Designing a nanobody against a bacterial YjdM domain

How can a nanobody grip a surface that mixes charged side chains, greasy patches and exposed backbone? Burying a polar group costs it its water, and the binder must offer something in return. That was the problem posed by this site on a bacterial YjdM C-terminal domain-containing protein.

Target sequence: MWKDAHGNVLQDGDTVTLIKDLKVKGSSSVLKVGTKVKNIRLVEGDHDIDCRIDGFGSMQLKSEFVKKV

Starting nanobody: QVQLVESGGGLVQAGDSLRLACAASGITDSIEYMGWFRQAPGKEREYIARILRSTGNTYYADSVKGRYTISRDNAKNTAYLQMNSLKPEDTANYYCAAENPYVYPSGGSPFDYWGQGTQVTVSS

Predicted complex (target, then binder):
Amino acid sequence: MWKDAHGNVLQDGDTVTLIKDLKVKGSSSVLKVGTKVKNIRLVEGDHDIDCRIDGFGSMQLKSEFVKKV
Amino acid sequence: QVQLVESGGGLVQAGDSLRLACAASGITDSIEYMGWFRQAPGKEREYIARILRSTGNTYYADSVKGRYTISRDNAKNTAYLQMNSLKPEDTANYYCAAENPYVYPSGGSPFDYWGQGTQVTVSS
């Protein structure tokens, strides 16, 4: 069961926002707190969320760095 | 600059328990997750557990779920792996890993820091 930073249950297709600035690994870019990420896909393994982010493409992150909108 | 040092490995018999520790030192305030991998001879490295330092939330691979427990002591910058009901197939080199908070490209890895490993050998 995947939960956001506040304990809310996440589901495929949800929209979330970042709760902190996250560095894009391998880049000088930073995604700012409050950045929206739509239509997430939840996965098992060493990350929780597959998503697409405009300007960056297919990306991965942990569910504990987001909150459900 | 983070160094990770594992300890607690050794030779035990099937059915025994063992507790591994991973102590982090250096500039540790950006570390959000600590986790464990293992690699048996001739096999690929297997991700087995992680813990979020701020909340204590955990993840376990199916291969160890119910038998292993990860925990942390943030005051000591240390993660622990309690391994119960050990089997010969748990024999492996166990590696601690740590990660900064990233978003990262699909197919990439979040882990920045690795320990040298500690050997666990389970005899039948």

Every structure described here was modelled, and every reported effect on binding came from calculation, with no experiment behind it. Residues are numbered sequentially along each chain, without an antibody numbering scheme. In each round, swaps were made in the incumbent, the best nanobody so far, and the result was compared with it.

Round 1 combined Y33Q, R50H and L52F. The binder's Tyr33 lay against target Lys62 and Phe65 and hydrogen-bonded to Glu64. Its Arg50 formed a salt bridge with target Asp48 and bonded to the Gly45 backbone, while its Leu52 touched target Glu64. Predicted affinity fell, and the starting design stayed. The variant could not be placed reliably on the target. Trading arginine for a shorter, mostly neutral histidine may have weakened the hold on this acidic patch, though any of the swaps could have contributed.

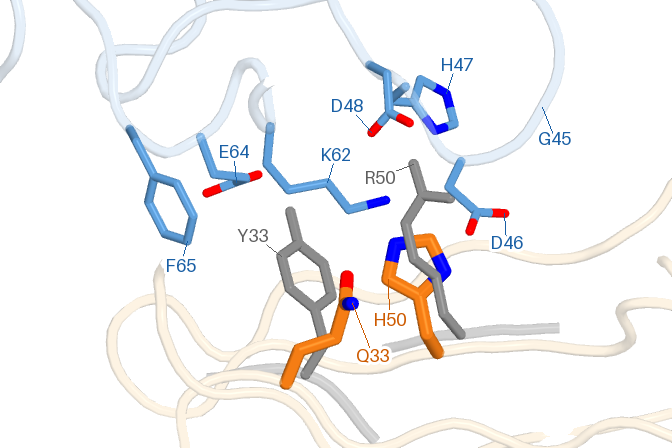
R50H and Y33Q near target Asp48, Lys62, Glu64 and Phe65, with old side chains gray, new ones orange and target residues blue. These views use one predicted model apiece and draw its polar contacts as dashes; some don't hold up in repeat predictions, and the text doesn't count them.

Round 2 tried P110Q in CDR3, the third binding loop, where the proline only grazed target Lys25, Asp46 and Lys62. Predicted affinity dropped, and the swap was discarded. No dependable model of the complex emerged. Such faint contacts did not explain the loss, so loop shape may have been involved.

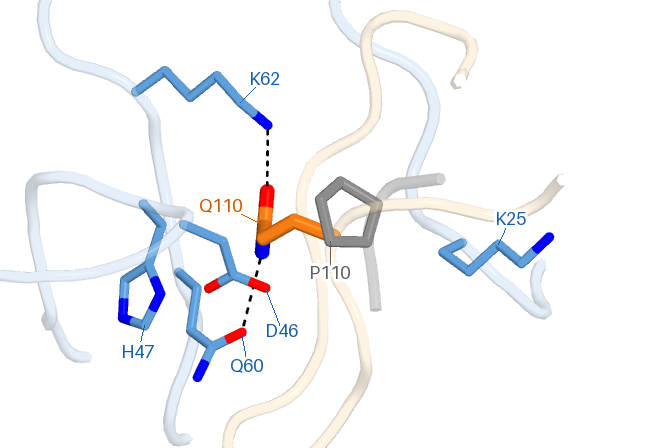
P110Q near target Lys25, Asp46 and Lys62.

Round 3 brought N57D, P105D and S106T. The binder's Asn57 hydrogen-bonded to target Glu64, Pro105 rested on target Met59, and Ser106 paired backbones with target Ser58. Predicted affinity fell steeply, leaving the incumbent in place. The binding arrangement was again uncertain, but one new carboxylate would have faced a glutamate and the other a greasy methionine, both plausible liabilities.

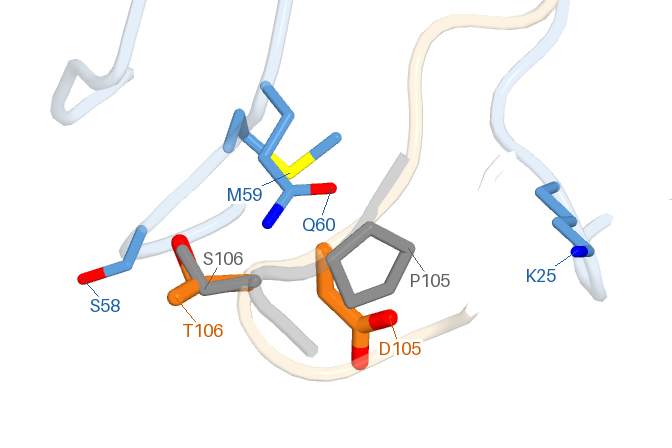
S106T and P105D beside target Ser58, Met59 and Gln60.

Round 4 made Y33I, V103I and S106R. The binder's Tyr33 met target Lys62, Glu64 and Phe65, and Ser106 met target Ser58 and Gln60. Its Val103 sat among target Val24, Leu31, Met59 and Leu61, with backbone hydrogen bonds to Lys23 and Lys25. Predicted affinity barely moved, and nothing was kept. Ile103 additionally reached target Leu22 and Ile53, and Arg106 formed a salt bridge with target Asp50, but the hydrogen bonds from binder positions 33 and 57 to target Glu64 disappeared. Gains and losses may have cancelled.

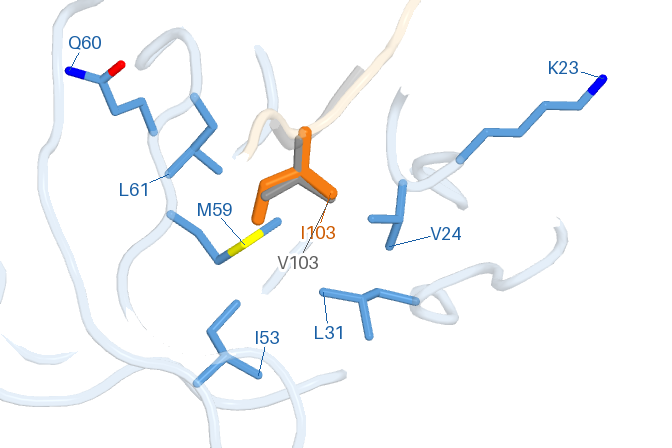
V103I among target Val24, Leu31, Ile53, Met59 and Leu61.

Round 5 tested Y102W, at a tyrosine lying against target Lys23 and Lys25. With predicted affinity about level, the tyrosine stayed. Tryptophan covered the same lysines and also touched target Val24, which the binder's Val103 gave up for Leu22. The larger ring apparently did little more than redistribute the packing.

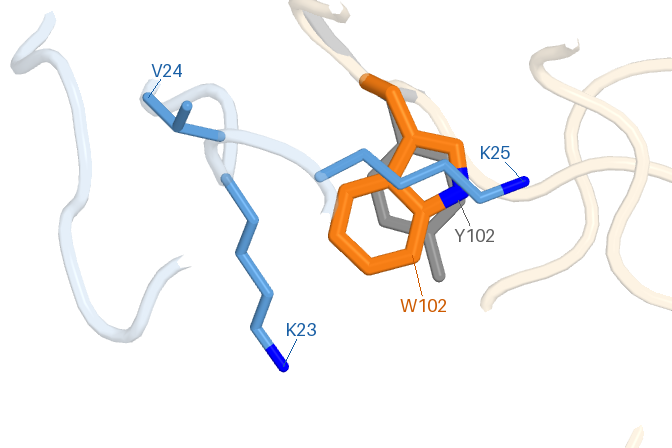
Y102W against target Lys23, Val24 and Lys25.

Round 6 paired V103I with P105R, changing the valine in the target's hydrophobic pocket and the proline on target Met59. Predicted affinity rose, and this variant became the incumbent. Ile103 again extended to target Leu22 and Ile53 with its backbone bonds intact. Arg105 still lay on target Met59 and added a hydrogen bond to the Phe56 backbone. A fuller pocket and the new bond could each have helped, but neither swap was tested alone.

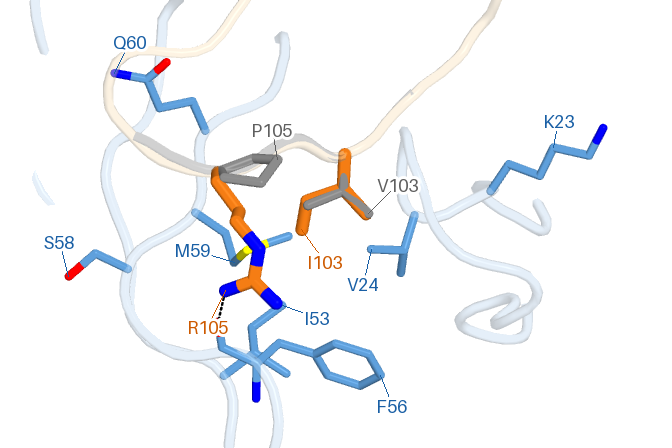
V103I and P105R near target Val24, Ile53, Phe56 and Met59.

Round 7 introduced L52A, Y59K and F111Y. The binder's Leu52 touched target Glu64, and Tyr59 had no consistent partner in this incumbent. Its Phe111 lay on target Asp46 and made a backbone bond to Lys25. All three were carried forward, because predicted affinity climbed. Ala52 still touched target Glu64. Lys59 formed a salt bridge with target Asp48 and bonded to the backbone of Val43, Gly45 and His47, while the Tyr111 hydroxyl bonded to target Asp46. Supplying hydrogen-bond donors to an acidic loop probably helped.

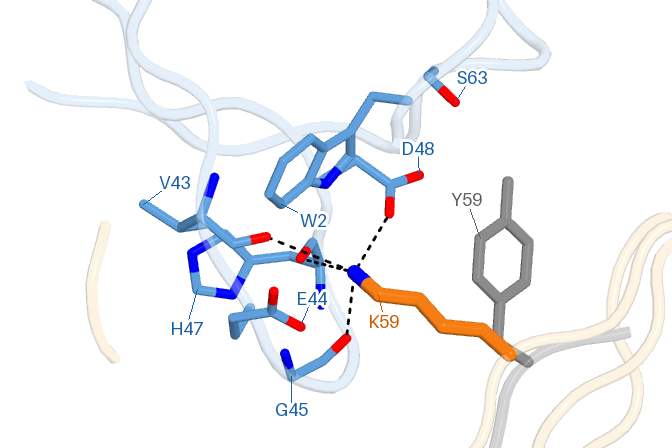
Y59K beside target Val43, Gly45, His47 and Asp48.

Round 8 combined N57A, P101R, S109K and Y111F. The binder's Asn57 bonded to target Glu64, Pro101 touched target Lys20 and Phe65, Ser109 made a backbone bond to target Lys25, and Tyr111 bonded to target Asp46. Predicted affinity declined, so the set was dropped. Ala57 and Phe111 barely reached their former partners, Lys109 found none, and Arg101 brought positive charge close to target Lys20. Lost hydrogen bonds and repulsion were both reasonable suspects.

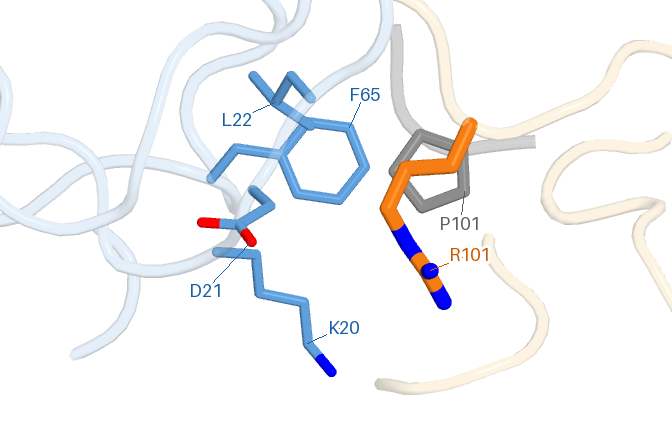
P101R near target Lys20, Leu22 and Phe65.

Round 9 tried Y33V, R53W, N57L and E99D. The binder's Tyr33 covered target Lys62, Glu64 and Phe65, and its Arg53 had no regular contact. Asn57 bonded to target Glu64, and Glu99 formed a salt bridge with target Lys62. Predicted affinity increased, making this the new incumbent. Val33 still touched target Lys62 and Phe65, and Leu57 lay against target Ala5 and Glu64, while Trp53 and Asp99 made no lasting contact. The binder's Arg50 now pressed against target Asp46 and Glu64. Better packing may have outweighed the lost polar bonds.

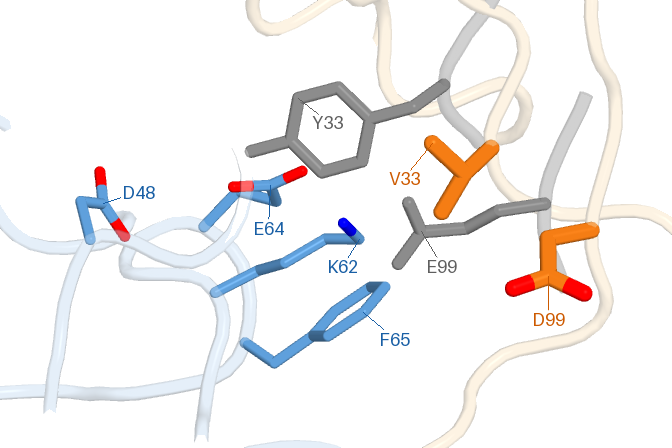
Y33V and E99D near target Lys62, Glu64 and Phe65.

Round 10 tested S106R alone, at the serine whose backbone paired with target Ser58. Predicted affinity went up, and the arginine was kept. It preserved the pairing but lay near target Arg41, a like charge, so its immediate contacts did not explain the gain. Elsewhere, the binder's Glu32 regained a salt bridge with target Lys20. Arg106 reached target Asp50 in round 4 and in later models, which suggested a possible electrostatic benefit.

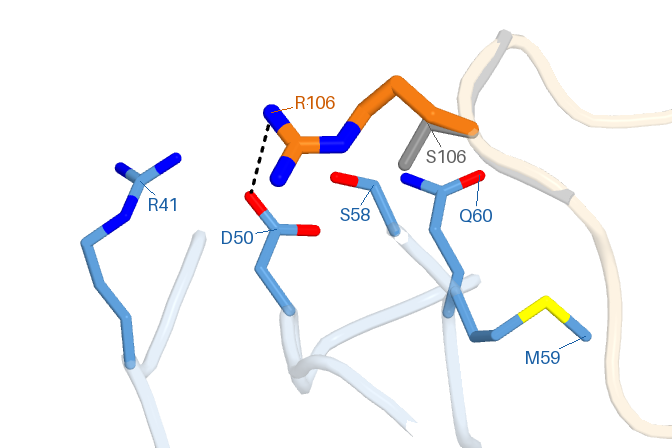
S106R near target Arg41, Asp50 and Ser58.

Round 11 made D29S in CDR1, where the aspartate had no stable contact with the target. Predicted affinity was essentially unchanged, and the incumbent remained. Serine made no contact either, as would be expected of a position outside the interface.

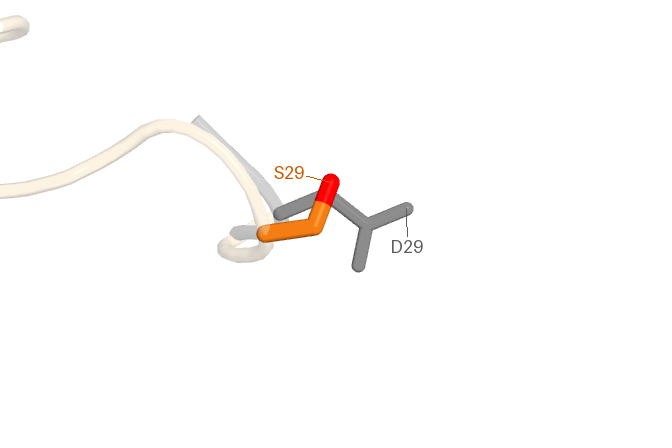
D29S, with no target residue close enough to be drawn.

Round 12 tried E32W, replacing a glutamate that formed a salt bridge with target Lys20 and touched Phe65. Predicted affinity plunged, and the glutamate stayed. Tryptophan lay against both residues but could not pair with the lysine's charge. Losing that attraction, fitting in a bulky ring, or both, probably accounted for the fall.

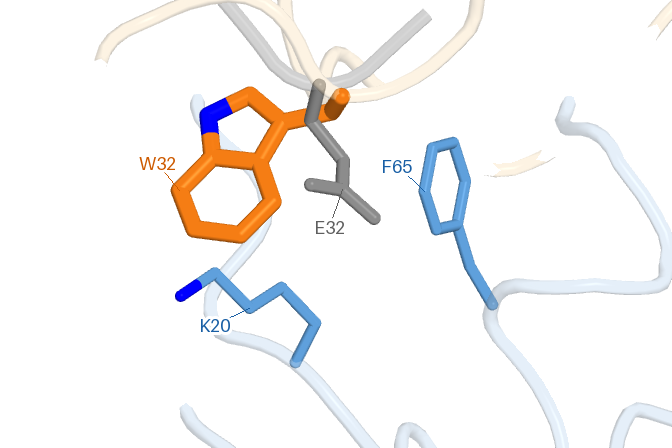
E32W beside target Lys20 and Phe65.

Round 13 changed CDR3 with I103N, R105Y, R106F and P110Y. The binder's Ile103 filled the hydrophobic pocket, Arg105 lay on target Met59, Arg106 paired with target Ser58, and Pro110 made a backbone bond to target Lys25. A large fall in predicted affinity ruled the set out. The modelled binder shifted: Asn103 left the pocket and lost its backbone bonds to target Lys23 and Lys25. Tyr105 moved to target Lys25, Phe106 touched Ser58 and Met59, and Tyr110 only brushed His47. A polar amide was probably a poor match for the pocket, although its effect was not isolated.

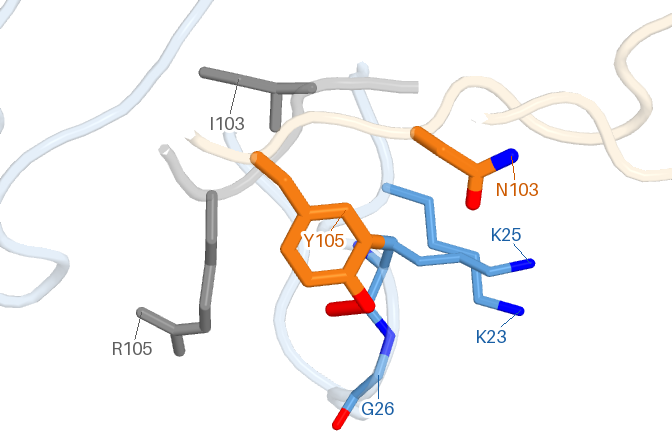
I103N and R105Y near target Lys23, Lys25 and Gly26, with the old binder superimposed on the new pose.

Round 14 combined D29S, N100G and P110G. The binder's Asp29 lay clear of the target, Asn100 skimmed target Lys23, and Pro110 bonded through its backbone to target Lys25. Predicted affinity rose, and all three joined the incumbent. Ser29 and Gly100 had no steady partners, Gly110 kept the backbone bond, and the binder's Tyr104 gained packing against target Gln60. Since D29S alone had made little difference, the glycines were the likelier cause, perhaps by letting the loop settle more comfortably.

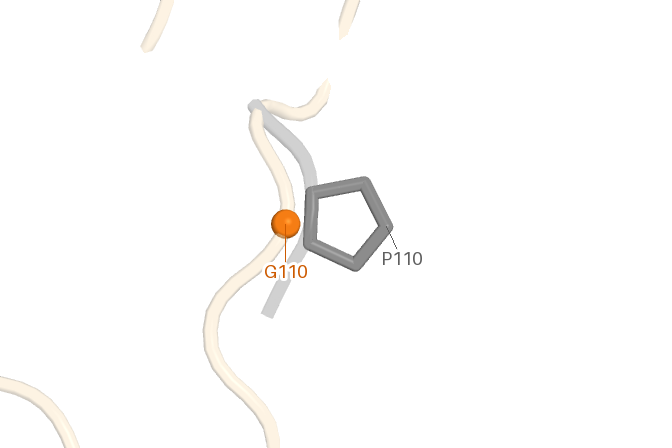
P110G, with no target residue near enough to be shown.

Round 15 paired R106Y with G107D. The binder's Arg106 now formed a salt bridge with target Asp50, and Gly107 hardly touched target Gln60. Predicted affinity held about steady, so neither swap was adopted. Tyr106 hydrogen-bonded to target Asp50 and lay along Ser58, Met59 and Gln60, while Asp107 found no partner. A hydrogen bond with broader packing seemed able to replace the salt bridge.

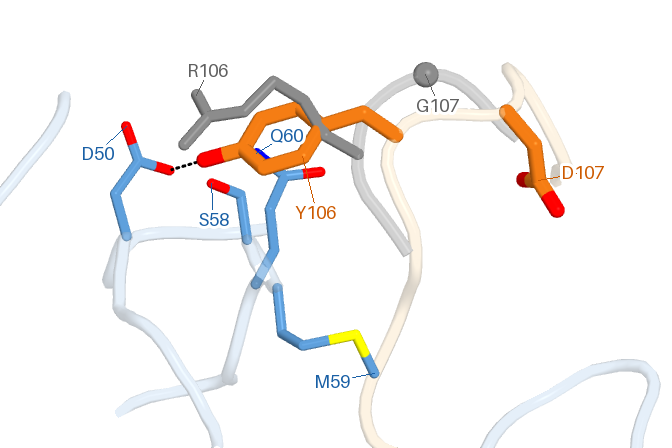
R106Y and G107D near target Asp50, Ser58, Met59 and Gln60.

Round 16 made I103T and Y104K. The binder's Ile103 occupied the pocket, while Tyr104 touched target Lys25, His47, Gln60 and Lys62 and paired backbones with Gln60. Predicted affinity fell, and the incumbent stood. Both replacements kept their backbone bonds and added a hydrogen bond to target Gln60, but Thr103 lost contact with target Leu61, and Lys104 with target Lys62. The new bonds apparently did not repay the lost packing and the placing of a positive charge among lysines.

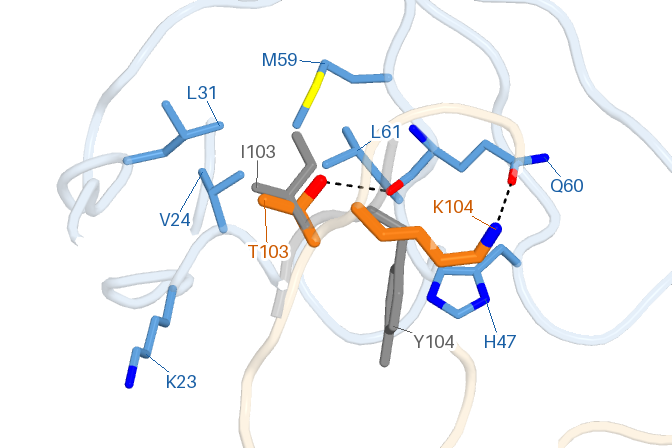
I103T and Y104K near target Val24, His47, Gln60 and Leu61.

Round 17 tried A52E, S109N and Y111Q. The binder's Ala52 grazed target Glu64 and Phe65, and Ser109 grazed target His47. Its Tyr111 lay on target Asp46 and bonded to both Asp46 and Lys62. Predicted affinity decreased, and the swaps were set aside. Glu52 gained a salt bridge with target Lys20, and Asn109 had no partner. Gln111 kept a bond to target Asp46 but lost the packing and the bond to Lys62. Together with round 8, this suggested that both the ring and the hydroxyl of Tyr111 mattered.

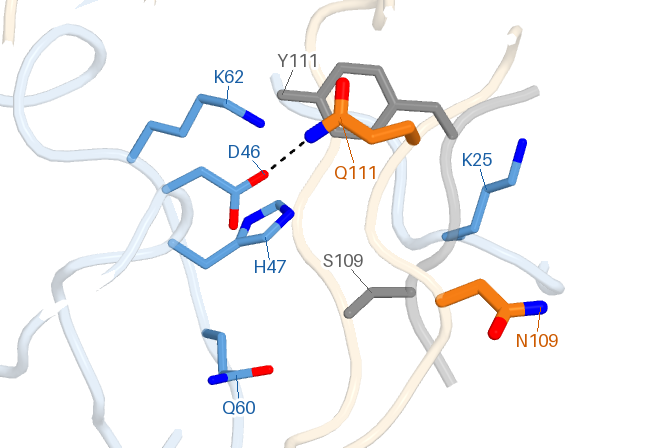
Y111Q and S109N near target Asp46, His47 and Lys62.

Round 18 combined R50G, I103V and R106P. The binder's Arg50 formed salt bridges with target Asp46, Asp48 and Glu64, Ile103 sat in the pocket, and Arg106 paired with target Asp50. Predicted affinity dropped sharply, and the variant was rejected. Val103 kept the same partners, but Gly50 lost all steady contact and Pro106 merely rested on target Ser58. Removing the arginines from their acidic partners was the likeliest cause.

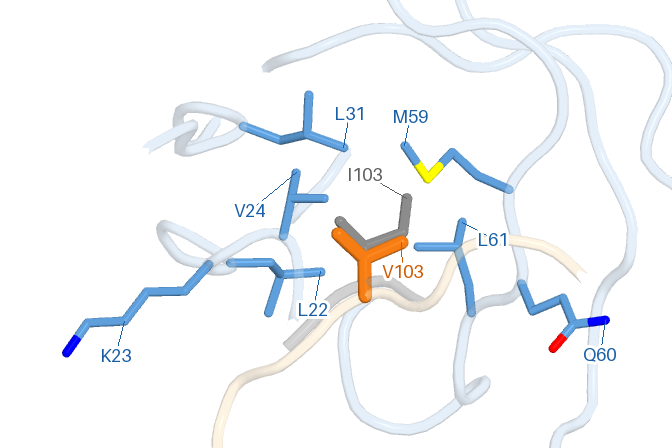
I103V among target Leu22, Val24, Leu31, Met59 and Leu61.

The best design overall was the incumbent from round 14, carrying the swaps of rounds 6, 7, 9, 10 and 14. Its predicted affinity was far above that of the start, and its interface was modelled with confidence.

Final nanobody: QVQLVESGGGLVQAGDSLRLACAASGITSSIEVMGWFRQAPGKEREYIARIAWSTGLTKYADSVKGRYTISRDNAKNTAYLQMNSLKPEDTANYYCAADGPYIYRRGGSGYDYWGQGTQVTVSS

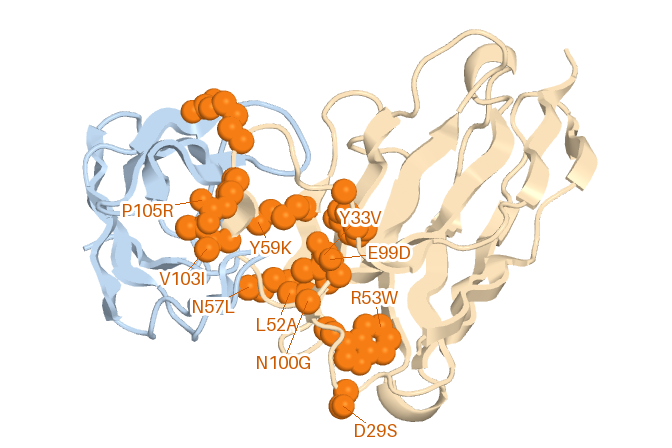
The whole final complex, with the target pale blue, the binder pale orange and side chains that differ from the start as orange spheres.

The predictions favored a hydrophobic anchor surrounded by matched polar groups. Binder position 103 suited isoleucine or valine, set among target Leu22, Val24, Leu31, Met59 and Leu61 and held by backbone bonds to Lys23 and Lys25. Beside it, aromatic rings at 102 and 104 suited the long side chains of the target's lysines. The target's acidic patch of Asp46, Asp48 and Glu64 favored Arg50 and Tyr111 on the binder, with Lys59 nearby, although that lysine's partners had shifted to target Lys3, Ser63 and Glu64 in the final model. Binder Glu32 answered target Lys20, and arginine or tyrosine at 106 could reach target Asp50. Nonpolar side chains at binder positions 33 and 57, arginine at 105 and glycines at 100 and 110 also featured, but these arrived in groups, so their separate value remained uncertain.

The clearest things to avoid, according to the predictions, were tryptophan in place of binder Glu32 and glutamine at 110, each unfavorable on its own. Grouped swaps also argued against polar side chains at 103, removing Arg50, and placing like charges next to the target's lysines or carboxylates.